# Redesigning a two-helix minibinder against a RelE/ParE family toxin

The target is a type II toxin-antitoxin system toxin of the RelE/ParE family, from the DPANN group; the chain shown may be one domain of it.

Target sequence: MNIILQDSAKRNLRKLPNTVVDVVLKKLSSIQNDPLHFIERLKGMQLWKLRIGEYRALLFLDTGNQAIHVVKIGHRKDVYKKL

Starting minibinder, 94 residues: QILSEKQVKSLLKFLIALIKYLKKDIEENGSFDDEERDDIIIEVAPDMYEELTRQVKENFPDDKELVELVKELKELILELQEAIKKVKKKKKKQ

A model of the two together, with the target as the first chain:
Amino acid sequence: MNIILQDSAKRNLRKLPNTVVDVVLKKLSSIQNDPLHFIERLKGMQLWKLRIGEYRALLFLDTGNQAIHVVKIGHRKDVYKKL
Amino acid sequence: QILSEKQVKSLLKFLIALIKYLKKDIEENGSFDDEERDDIIIEVAPDMYEELTRQVKENFPDDKELVELVKELKELILELQEAIKKVKKKKKKQ
């Protein structure tokens, strides 16, 4: 399946250190042939969550078109930003 | 990246379904408190809407189904924004 980065995910990656970007891209590549083994579906939505250390990637699986769309990449928690 | 007509259609339908789900969830629960899930609305949905609108206009302007999906998505985003505003107004008053 092809990995497609949506514009929002590209902007997310540009804000991260290069070492984190490398880890995220390697993880995405490692799952593209067997994505369902590594991801969990968010109930009630056609979104899937991939765990990458302290980071998460949100995916839309378009299996009919052989595409995995990465729609967001972010750190696991942002509640501490308010503190 | 250049998206096919089928990929654009799938993304539009996905986003419409996502926004409908989020709007219903916010309206039924009376809250906007699932930050991870709801951040999709603030960052992802407008960006995808703008890109998909541009793709339809530039590459598929005569595809009536895609044009209607873009219009439906725009309306749903506005409705979701209104639902969020109502919840935030109620919280701010308290």
């Amino acid at each position: 399946m092809n990995i497609i980065l949506q514009d929002s995910a590209k902007r997310n990656l540009r804000k991260l250190p290069n070492t984190v970007v490398d880890v995220v891209l390697k993880k995405l590549s490692s799952i593209q042939n067997d994505p369902l083994h590594f991801i969990e579906r968010l109930k009630g939505m056609q979104l899937w969550k991939l765990r990458i250390g302290e980071y998460r990637a949100l995916l839309f699986l378009d299996t009919g078109n052989q595409a995995i769309h990465v729609v967001k990449i972010g750190h696991r928690k942002d509640v501490y930003k308010k503190l | 990246q250049i998206l096919s007509e089928k990929q654009v259609k799938s993304l539009l339908k996905f986003l419409i379904a996502l926004i409908k789900y989020l709007k219903k969830d916010i309206e039924e629960n009376g809250s906007f408190d699932d930050e991870e899930r709801d951040d999709i609305i603030i960052e992802v949905a407008p960006d995808m809407y703008e890109e998909l609108t541009r793709q339809v206009k530039e590459n598929f302007p005569d595809d009536k189904e895609l044009v209607e999906l873009v219009k439906e998505l725009k309306e749903l985003i506005l409705e979701l924004q209104e639902a969020i505003k109502k919840v935030k107004k109620k919280k701010k008053k308290q």

Structures and outcomes here are all computed, not measured, and any effect on binding would need an experiment to confirm it.

## The site

Two binder helices lie on the target. In the starting model, helix 1 brought L11 and F14 onto the target's F60, with L11 also against H69. L18 and Y21 sat at M45, and S10 hydrogen-bonded to D62 and N65. Helix 2 was more charged: its E35, E43 and D47 paired with the target's K77, K72 and R11. I40 and V44 added greasy contacts with L58 and V71. One oddity was the binder's E51, close to the target's D7, negative beside negative.

Each design below was built on the running best, which changed only when a design was predicted to beat it.

## Helix 2 and the far end of helix 1

The first design was M48N. M48, on helix 2, made only slight contact with the target's Q6 and V71. For mutant M48N, predicted target binding was greatly diminished, and the model no longer settled on a dependable placement. Asparagine is polar and shorter, so it probably suits the greasy side of V71 poorly.

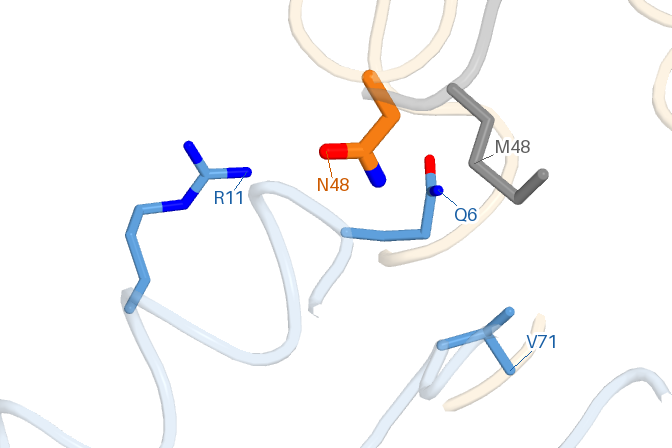
Close-up of M48N laid onto the earlier design's pose, with the old side chain gray, the new one orange and target residues Q6, R11 and V71 blue. These views use one predicted model apiece and draw its polar contacts as dashes; the text counts only contacts that most of the models share.

Next came Y21M/E36Q/I40M. Y21 rested on the target's G44 and M45, E36 grazed K49, and I40 sat on L58. The triple variant's affinity for the target was predicted to decrease sharply, again without a trustworthy pose. E36Q gives up a negative charge near a lysine, which may have hurt, but three swaps moved together and none can be singled out.

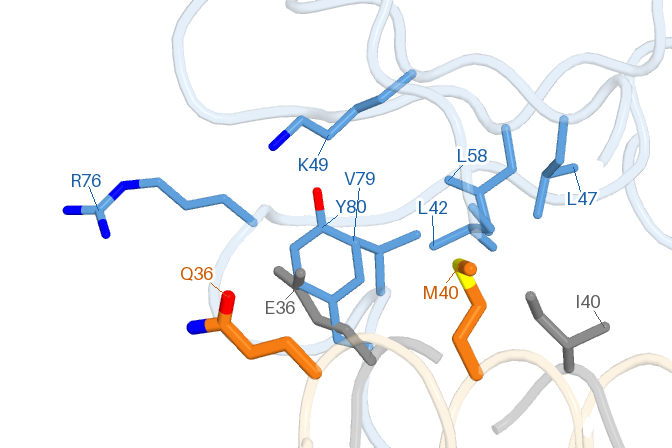
Close-up of I40M and E36Q, with target residues including L42, L47, K49 and L58.

L22R/E51L followed. L22 lightly touched the target's M45, and E51 was the residue facing D7. This variant was predicted to lose much of its affinity, and its placement was unreliable. Leucine at 51 removes the like-charge clash but offers nothing polar in return, while arginine at 22 puts a charge near a greasy methionine. Which mattered more is unknown.

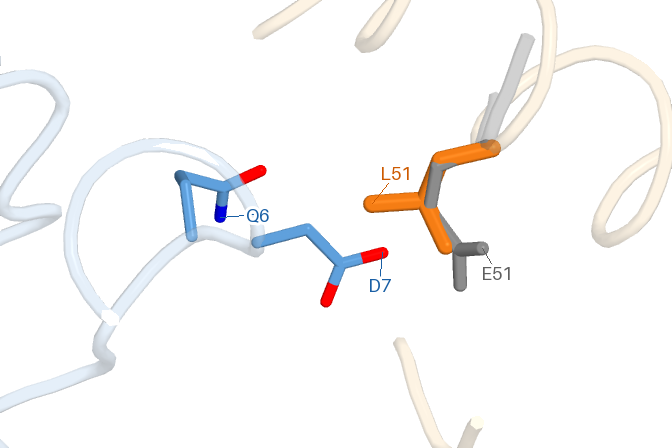
Close-up of E51L laid onto the earlier design's pose, with target residues Q6 and D7.

## Position 11 on helix 1

L11N/Y21H changed two helix 1 residues: L11, packed against the target's F60 and H69, and Y21, still on G44 and M45. With both swaps in place, the running best was predicted to remain by far the better binder of the target. No firm pose came back. Asparagine is a poor partner for an aromatic ring like F60, though Y21H may share the blame.

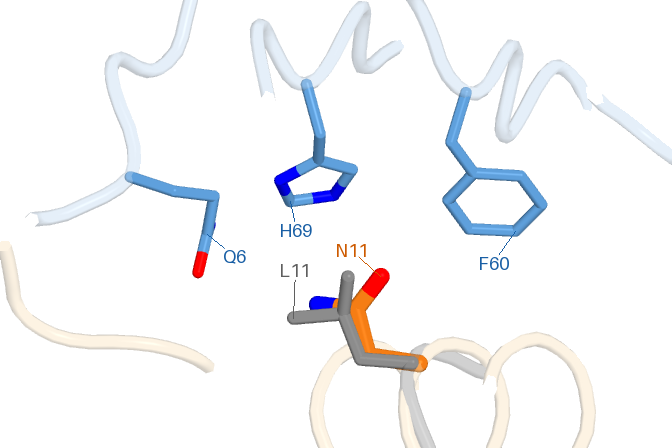
Close-up of L11N laid onto the earlier design's pose, with target residues Q6, F60 and H69.

L11V tested the same position alone, keeping it greasy but trimming the side chain. Built from the running best, it was predicted to be much the weaker binder toward the target, and its pose could not be trusted either. With nothing else changed, the loss belongs to this swap. Valine is smaller, so it probably fills the space by F60 and H69 less well.

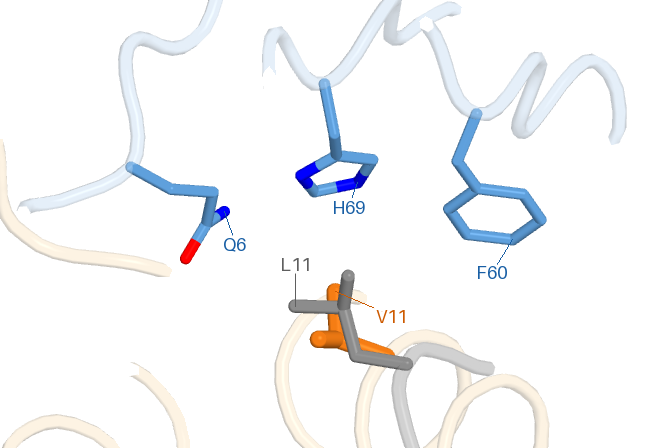
Close-up of L11V, with target residues Q6, F60 and H69.

## The charged face of helix 2

D38Q/I42L/E51Q came next. D38 and I42 had no steady contact with the target, and E51 was still beside D7. For this mutant, predicted target binding was enhanced, and all three swaps were carried forward. Q51 now hydrogen-bonded to the target's Q6 and packed against D7, while 38 and 42 still touched nothing steadily. Elsewhere, D39 paired with R56, D47 reached S8 and M48 settled on V71. Losing the negative charge beside D7 is a plausible reason, though the three swaps were never separated.

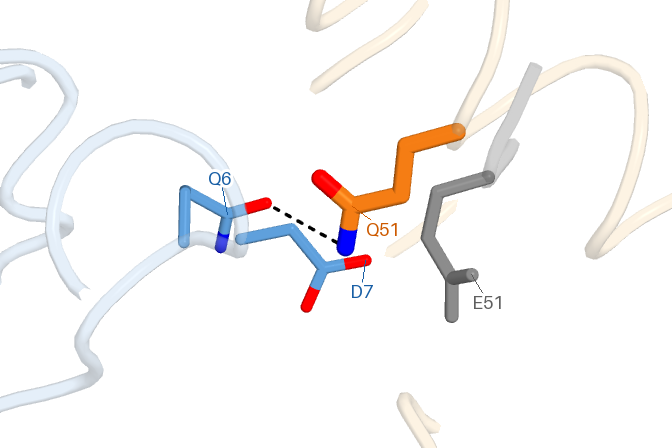
Close-up of E51Q, with target residues Q6 and D7.

L18M/E36M/E43R was built on that. L18 packed on the target's M45; E36 now touched L42 and paired with K49; E43 hydrogen-bonded to N12 and paired with K72. The variant's affinity for the target was predicted to decrease. M18 kept M45, and M36 gained M45 and Y80 but lost the K49 pair. R43 gave up N12 and K72 for L83. Two negative charges facing lysines were gone, which probably cost more than the new greasy contacts returned, but the shares can't be divided.

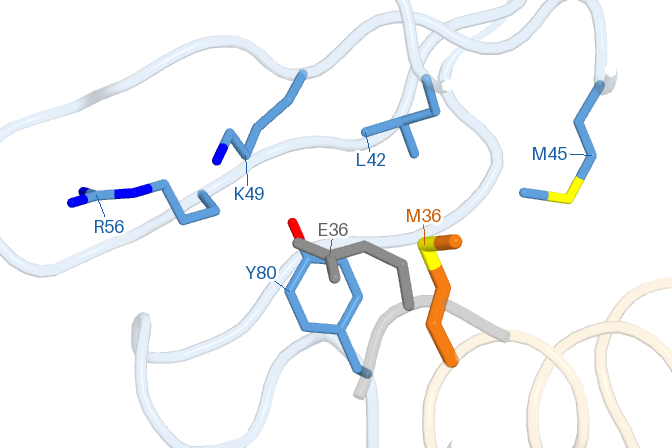
Close-up of E36M, with target residues including L42, M45, K49 and Y80.

Q51R changed only the residue that hydrogen-bonded to the target's Q6 and packed on D7. The variant was predicted to lose affinity. That may surprise you, since R51 kept both contacts and added a salt bridge with D7. However, the binder's R54 lost its own salt bridge with D7, so the new charge pair may simply have replaced an old one.

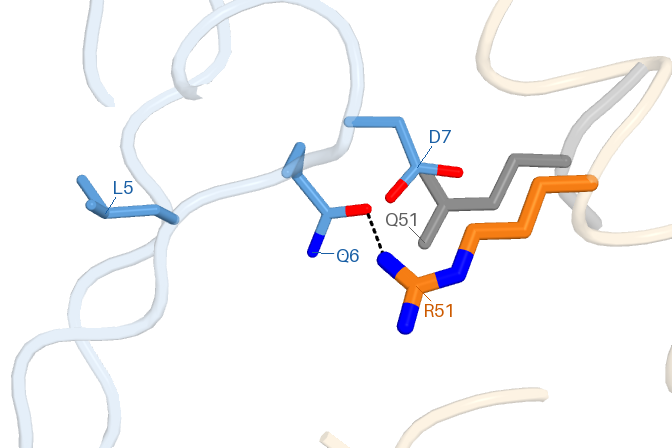
Close-up of Q51R, with target residues L5, Q6 and D7.

## Helix 1 packing and its partners across the groove

L11A/D47E returned to the leucine on the target's F60 and H69, and also changed D47, which touched S8 and paired with R11. If it went ahead, the running best was expected to stay much the better binder of the target. The model found no convincing pose. D47E keeps its charge, while alanine leaves little side chain to cover F60, so L11A is the likelier problem, though not a proven one.

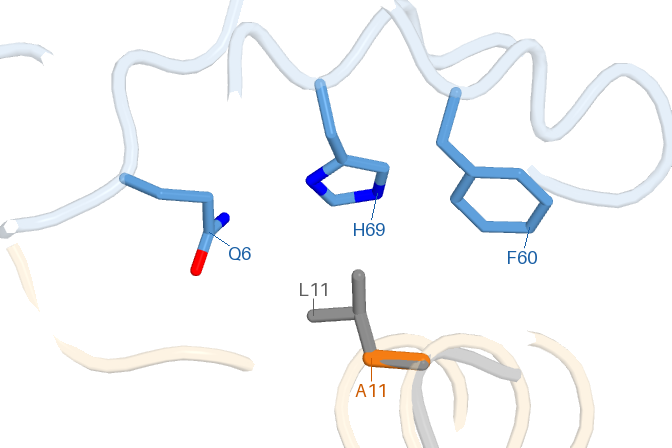
Close-up of L11A laid onto the earlier design's pose, with target residues Q6, F60 and H69.

Q7L/L18F/E36Q swapped Q7, a light touch on the target's I4 and N65, along with L18 on M45 and E36 on L42 and K49. Built from the running best, this variant was predicted to be far the weaker binder toward the target, with no settled pose. Glutamine can't form the salt bridge E36 made with K49, but the other two swaps may matter as much.

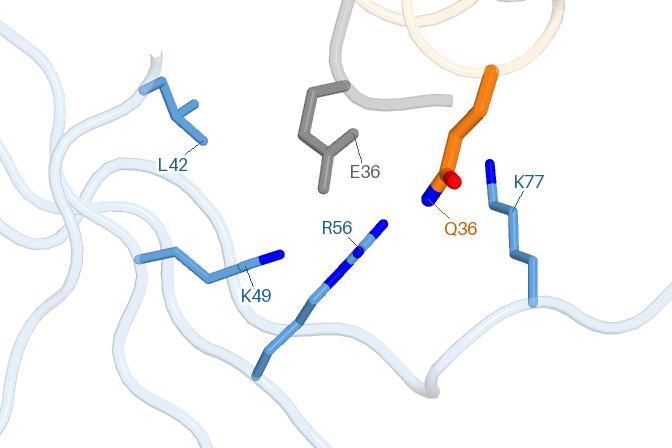
Close-up of E36Q laid onto the earlier design's pose, with target residues L42, K49, R56 and K77.

## Around the target's N12 and K72

E43D kept the negative charge but shortened the side chain that held the target's N12 and K72. For mutant E43D, predicted target binding was diminished. D43 still paired with K72 but lost the hydrogen bond to N12 and its packing on K72. D39 picked up a salt bridge with K72, evidently not enough to compensate. Aspartate's shorter reach is the likely reason.

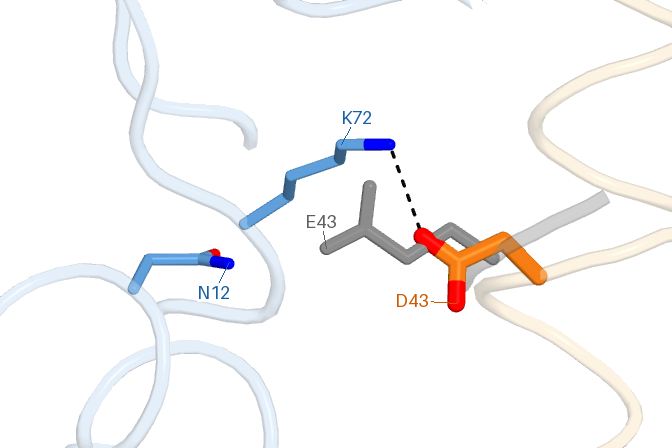
Close-up of E43D, with target residues N12 and K72.

S10T/L11Y/L22F moved back to helix 1, where S10 hydrogen-bonded to the target's D62 and N65, L11 covered F60 and H69, and L22 brushed M45. The variant's affinity for the target was predicted to decrease by a wide margin, and the pose was lost. Threonine keeps the hydroxyl, whereas tyrosine is much bulkier than leucine and may not fit at 11. That remains a guess with three swaps in play.

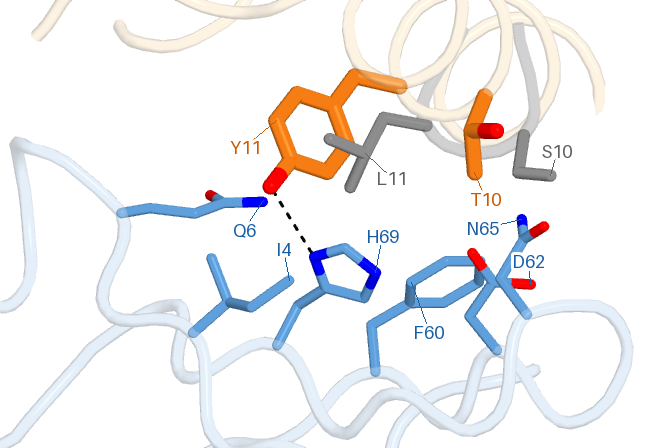
Close-up of L11Y and S10T, with target residues including F60, D62, N65 and H69.

E43D/Q51N shortened two side chains at once: E43 at N12 and K72, and Q51 at Q6 and D7. This variant was predicted to lose affinity. D43 again held only the salt bridge with K72, N51 merely grazed Q6 and D7, and D39 lost its pair with the target's R56. E43D was already predicted to be harmful alone, so any extra cost of Q51N is unclear.

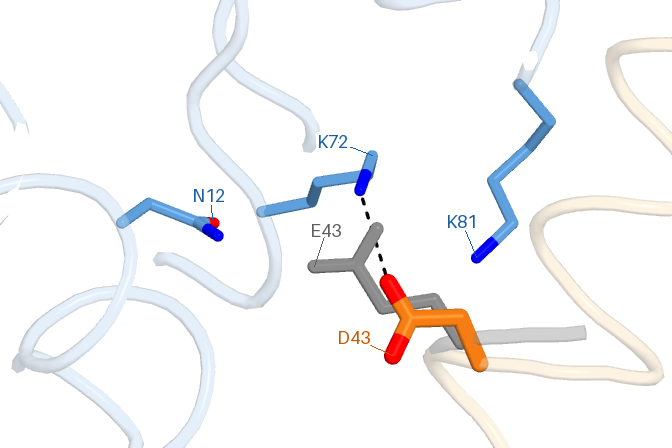
Close-up of E43D in the design that also carries Q51N, with target residues N12, K72 and K81.

E43R/D47Y replaced both acids on this stretch, E43 at the target's N12 and K72 and D47 at S8 and R11. With these swaps, the running best was predicted to be the better binder of the target by a large margin, and no reliable placement emerged. Both swaps remove a negative charge facing a positive one, and arginine puts like charge near K72. Either could be the main fault.

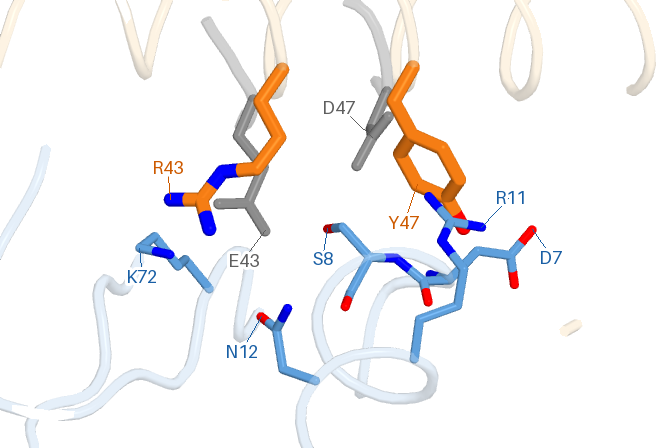
Close-up of E43R and D47Y laid onto the earlier design's pose, with target residues including S8, R11, N12 and K72.

## From N65 across to K49 and K77

K6S/E36D paired a helix 1 swap with a helix 2 swap. K6 touched the target's N65 through a backbone hydrogen bond, and E36 packed on L42 and paired with K49. Built from the running best, this variant was predicted to be the stronger binder toward the target, so both swaps were kept. S6 held the backbone bond and added another hydrogen bond to N65. D36 kept its contacts and also paired with R56, although V44 lost its packing on K72. The added polar and charged contacts may explain the gain, but the two swaps weren't tested apart.

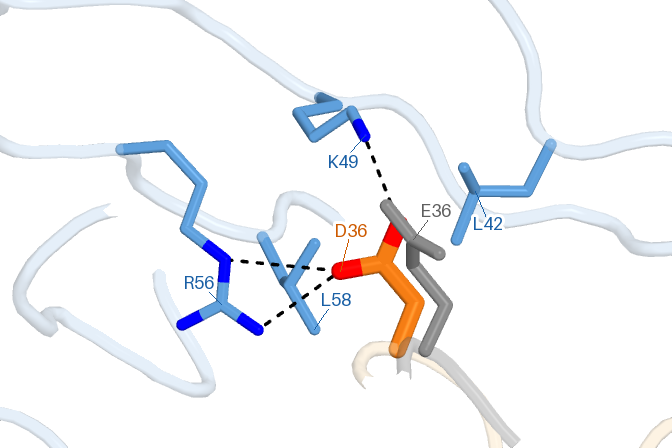
Close-up of E36D, with target residues L42, K49, R56 and L58.

L11Q/E35L/I40V touched both helices. L11 was on the target's F60 and H69, E35 packed on K77 and hydrogen-bonded to its backbone, and I40 now sat on M45 and L47. For this mutant, predicted target binding was greatly diminished, with no usable pose. L11Q puts a polar group against F60 and E35L drops a charge near K77; either could be responsible.

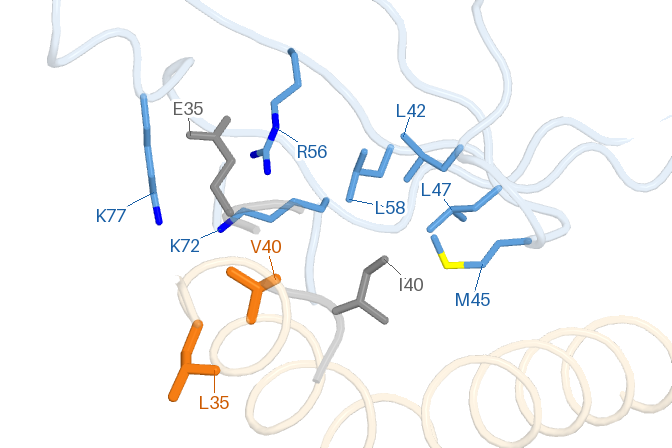
Close-up of I40V and E35L laid onto the earlier design's pose, with target residues including M45, L47, R56 and K77.

## R37 and F14

R37V changed a helix 2 residue that barely met the target's K43 and M45. The variant's affinity for the target was predicted to decrease greatly. V37 packed on M45 and M48 gained Q6, but the whole binder shifted: Y21 lost G44, and E35 lost K77. Those losses fit the direction of the result, but the contacts don't explain why this swap moved the pose.

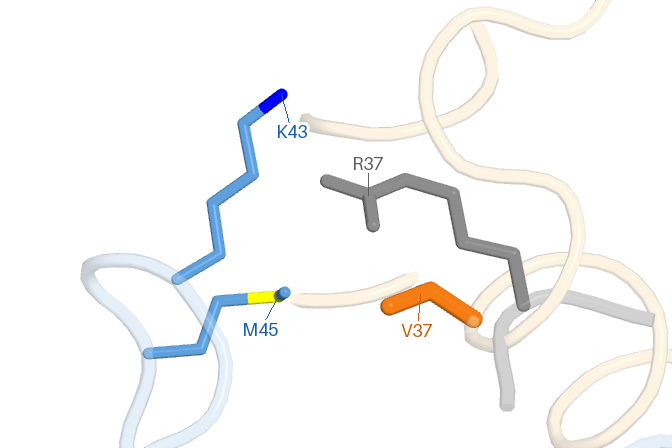
Close-up of R37V, with target residues K43 and M45.

S6L/F14E/Q51Y changed S6, hydrogen-bonded to the target's N65; F14, packed on Q46, L47 and F60; and Q51, hydrogen-bonded to Q6. The variant was predicted to lose a great deal of affinity, and its pose fell apart. Glutamate puts a charge where F14 met greasy L47 and F60, a likely cause, though the other swaps also disturbed polar contacts.

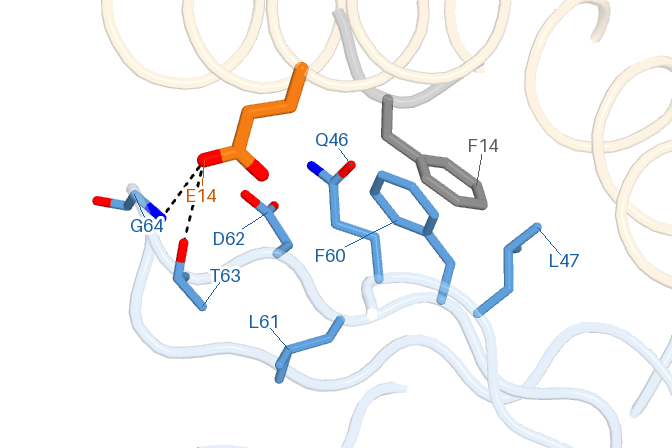
Close-up of F14E, with target residues including Q46, L47, F60 and L61.

F14L changed that phenylalanine alone, swapping an aromatic ring for a smaller greasy side chain. If it went ahead, the running best was predicted to be outperformed by a wide margin as a binder of the target, so F14L was adopted. L14 kept Q46 and F60 but gave up L47. Around it, L15 and L18 reached F60 and L22 reached M45, while Q1 lost I4 and I40 lost M45. The smaller side chain probably let its neighbors sit closer.

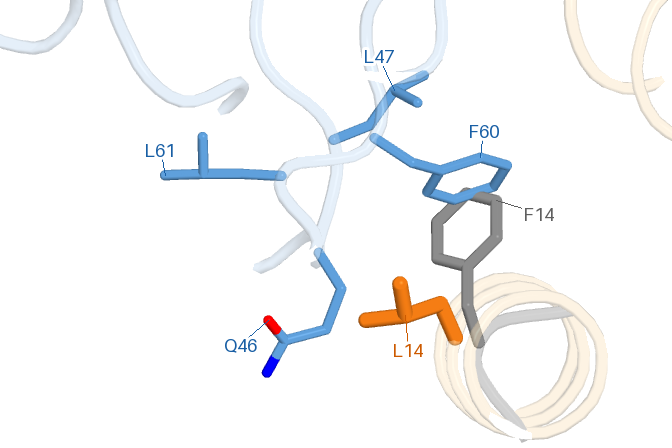
Close-up of F14L, with target residues Q46, L47, F60 and L61.

The overall best therefore carries K6S/F14L/E36D/D38Q/I42L/E51Q, and is predicted to bind far better than the start.

Final minibinder: QILSESQVKSLLKLLIALIKYLKKDIEENGSFDDEDRQDIILEVAPDMYEQLTRQVKENFPDDKELVELVKELKELILELQEAIKKVKKKKKKQ

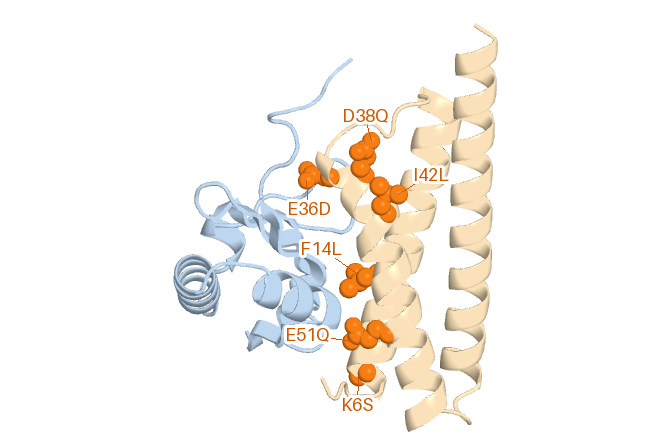
The whole final complex, with the target pale blue, the binder pale orange and the side chains that differ from the start shown as orange spheres.

## What this target wants from a binder

On helix 1, the predictions favor leucine at 11, against the target's F60 and H69. Valine alone was much worse there, and asparagine, alanine, tyrosine and glutamine all appeared in failed combinations. They also favor leucine over phenylalanine at 14, with L15, L18 and L22 completing a greasy strip over F60 and M45. Keep charge off that strip. Small, polar S6 and S10 suit N65, though S6 was only tested alongside other swaps.

On helix 2, the predictions favor acids facing the target's basic residues: D36 toward K49 and R56, D39 toward R56, E43 toward K72 and D47 toward R11. Length matters at 43, where aspartate alone was worse. At 36, aspartate came in with an improved pair, while glutamine and methionine appeared only in losing groups. Near D7, avoid an acid at 51; neutral glutamine looks best, and arginine was worse despite its opposite charge. Keep M48 greasy by V71, and leave R37 alone, even though its contacts don't show why it matters.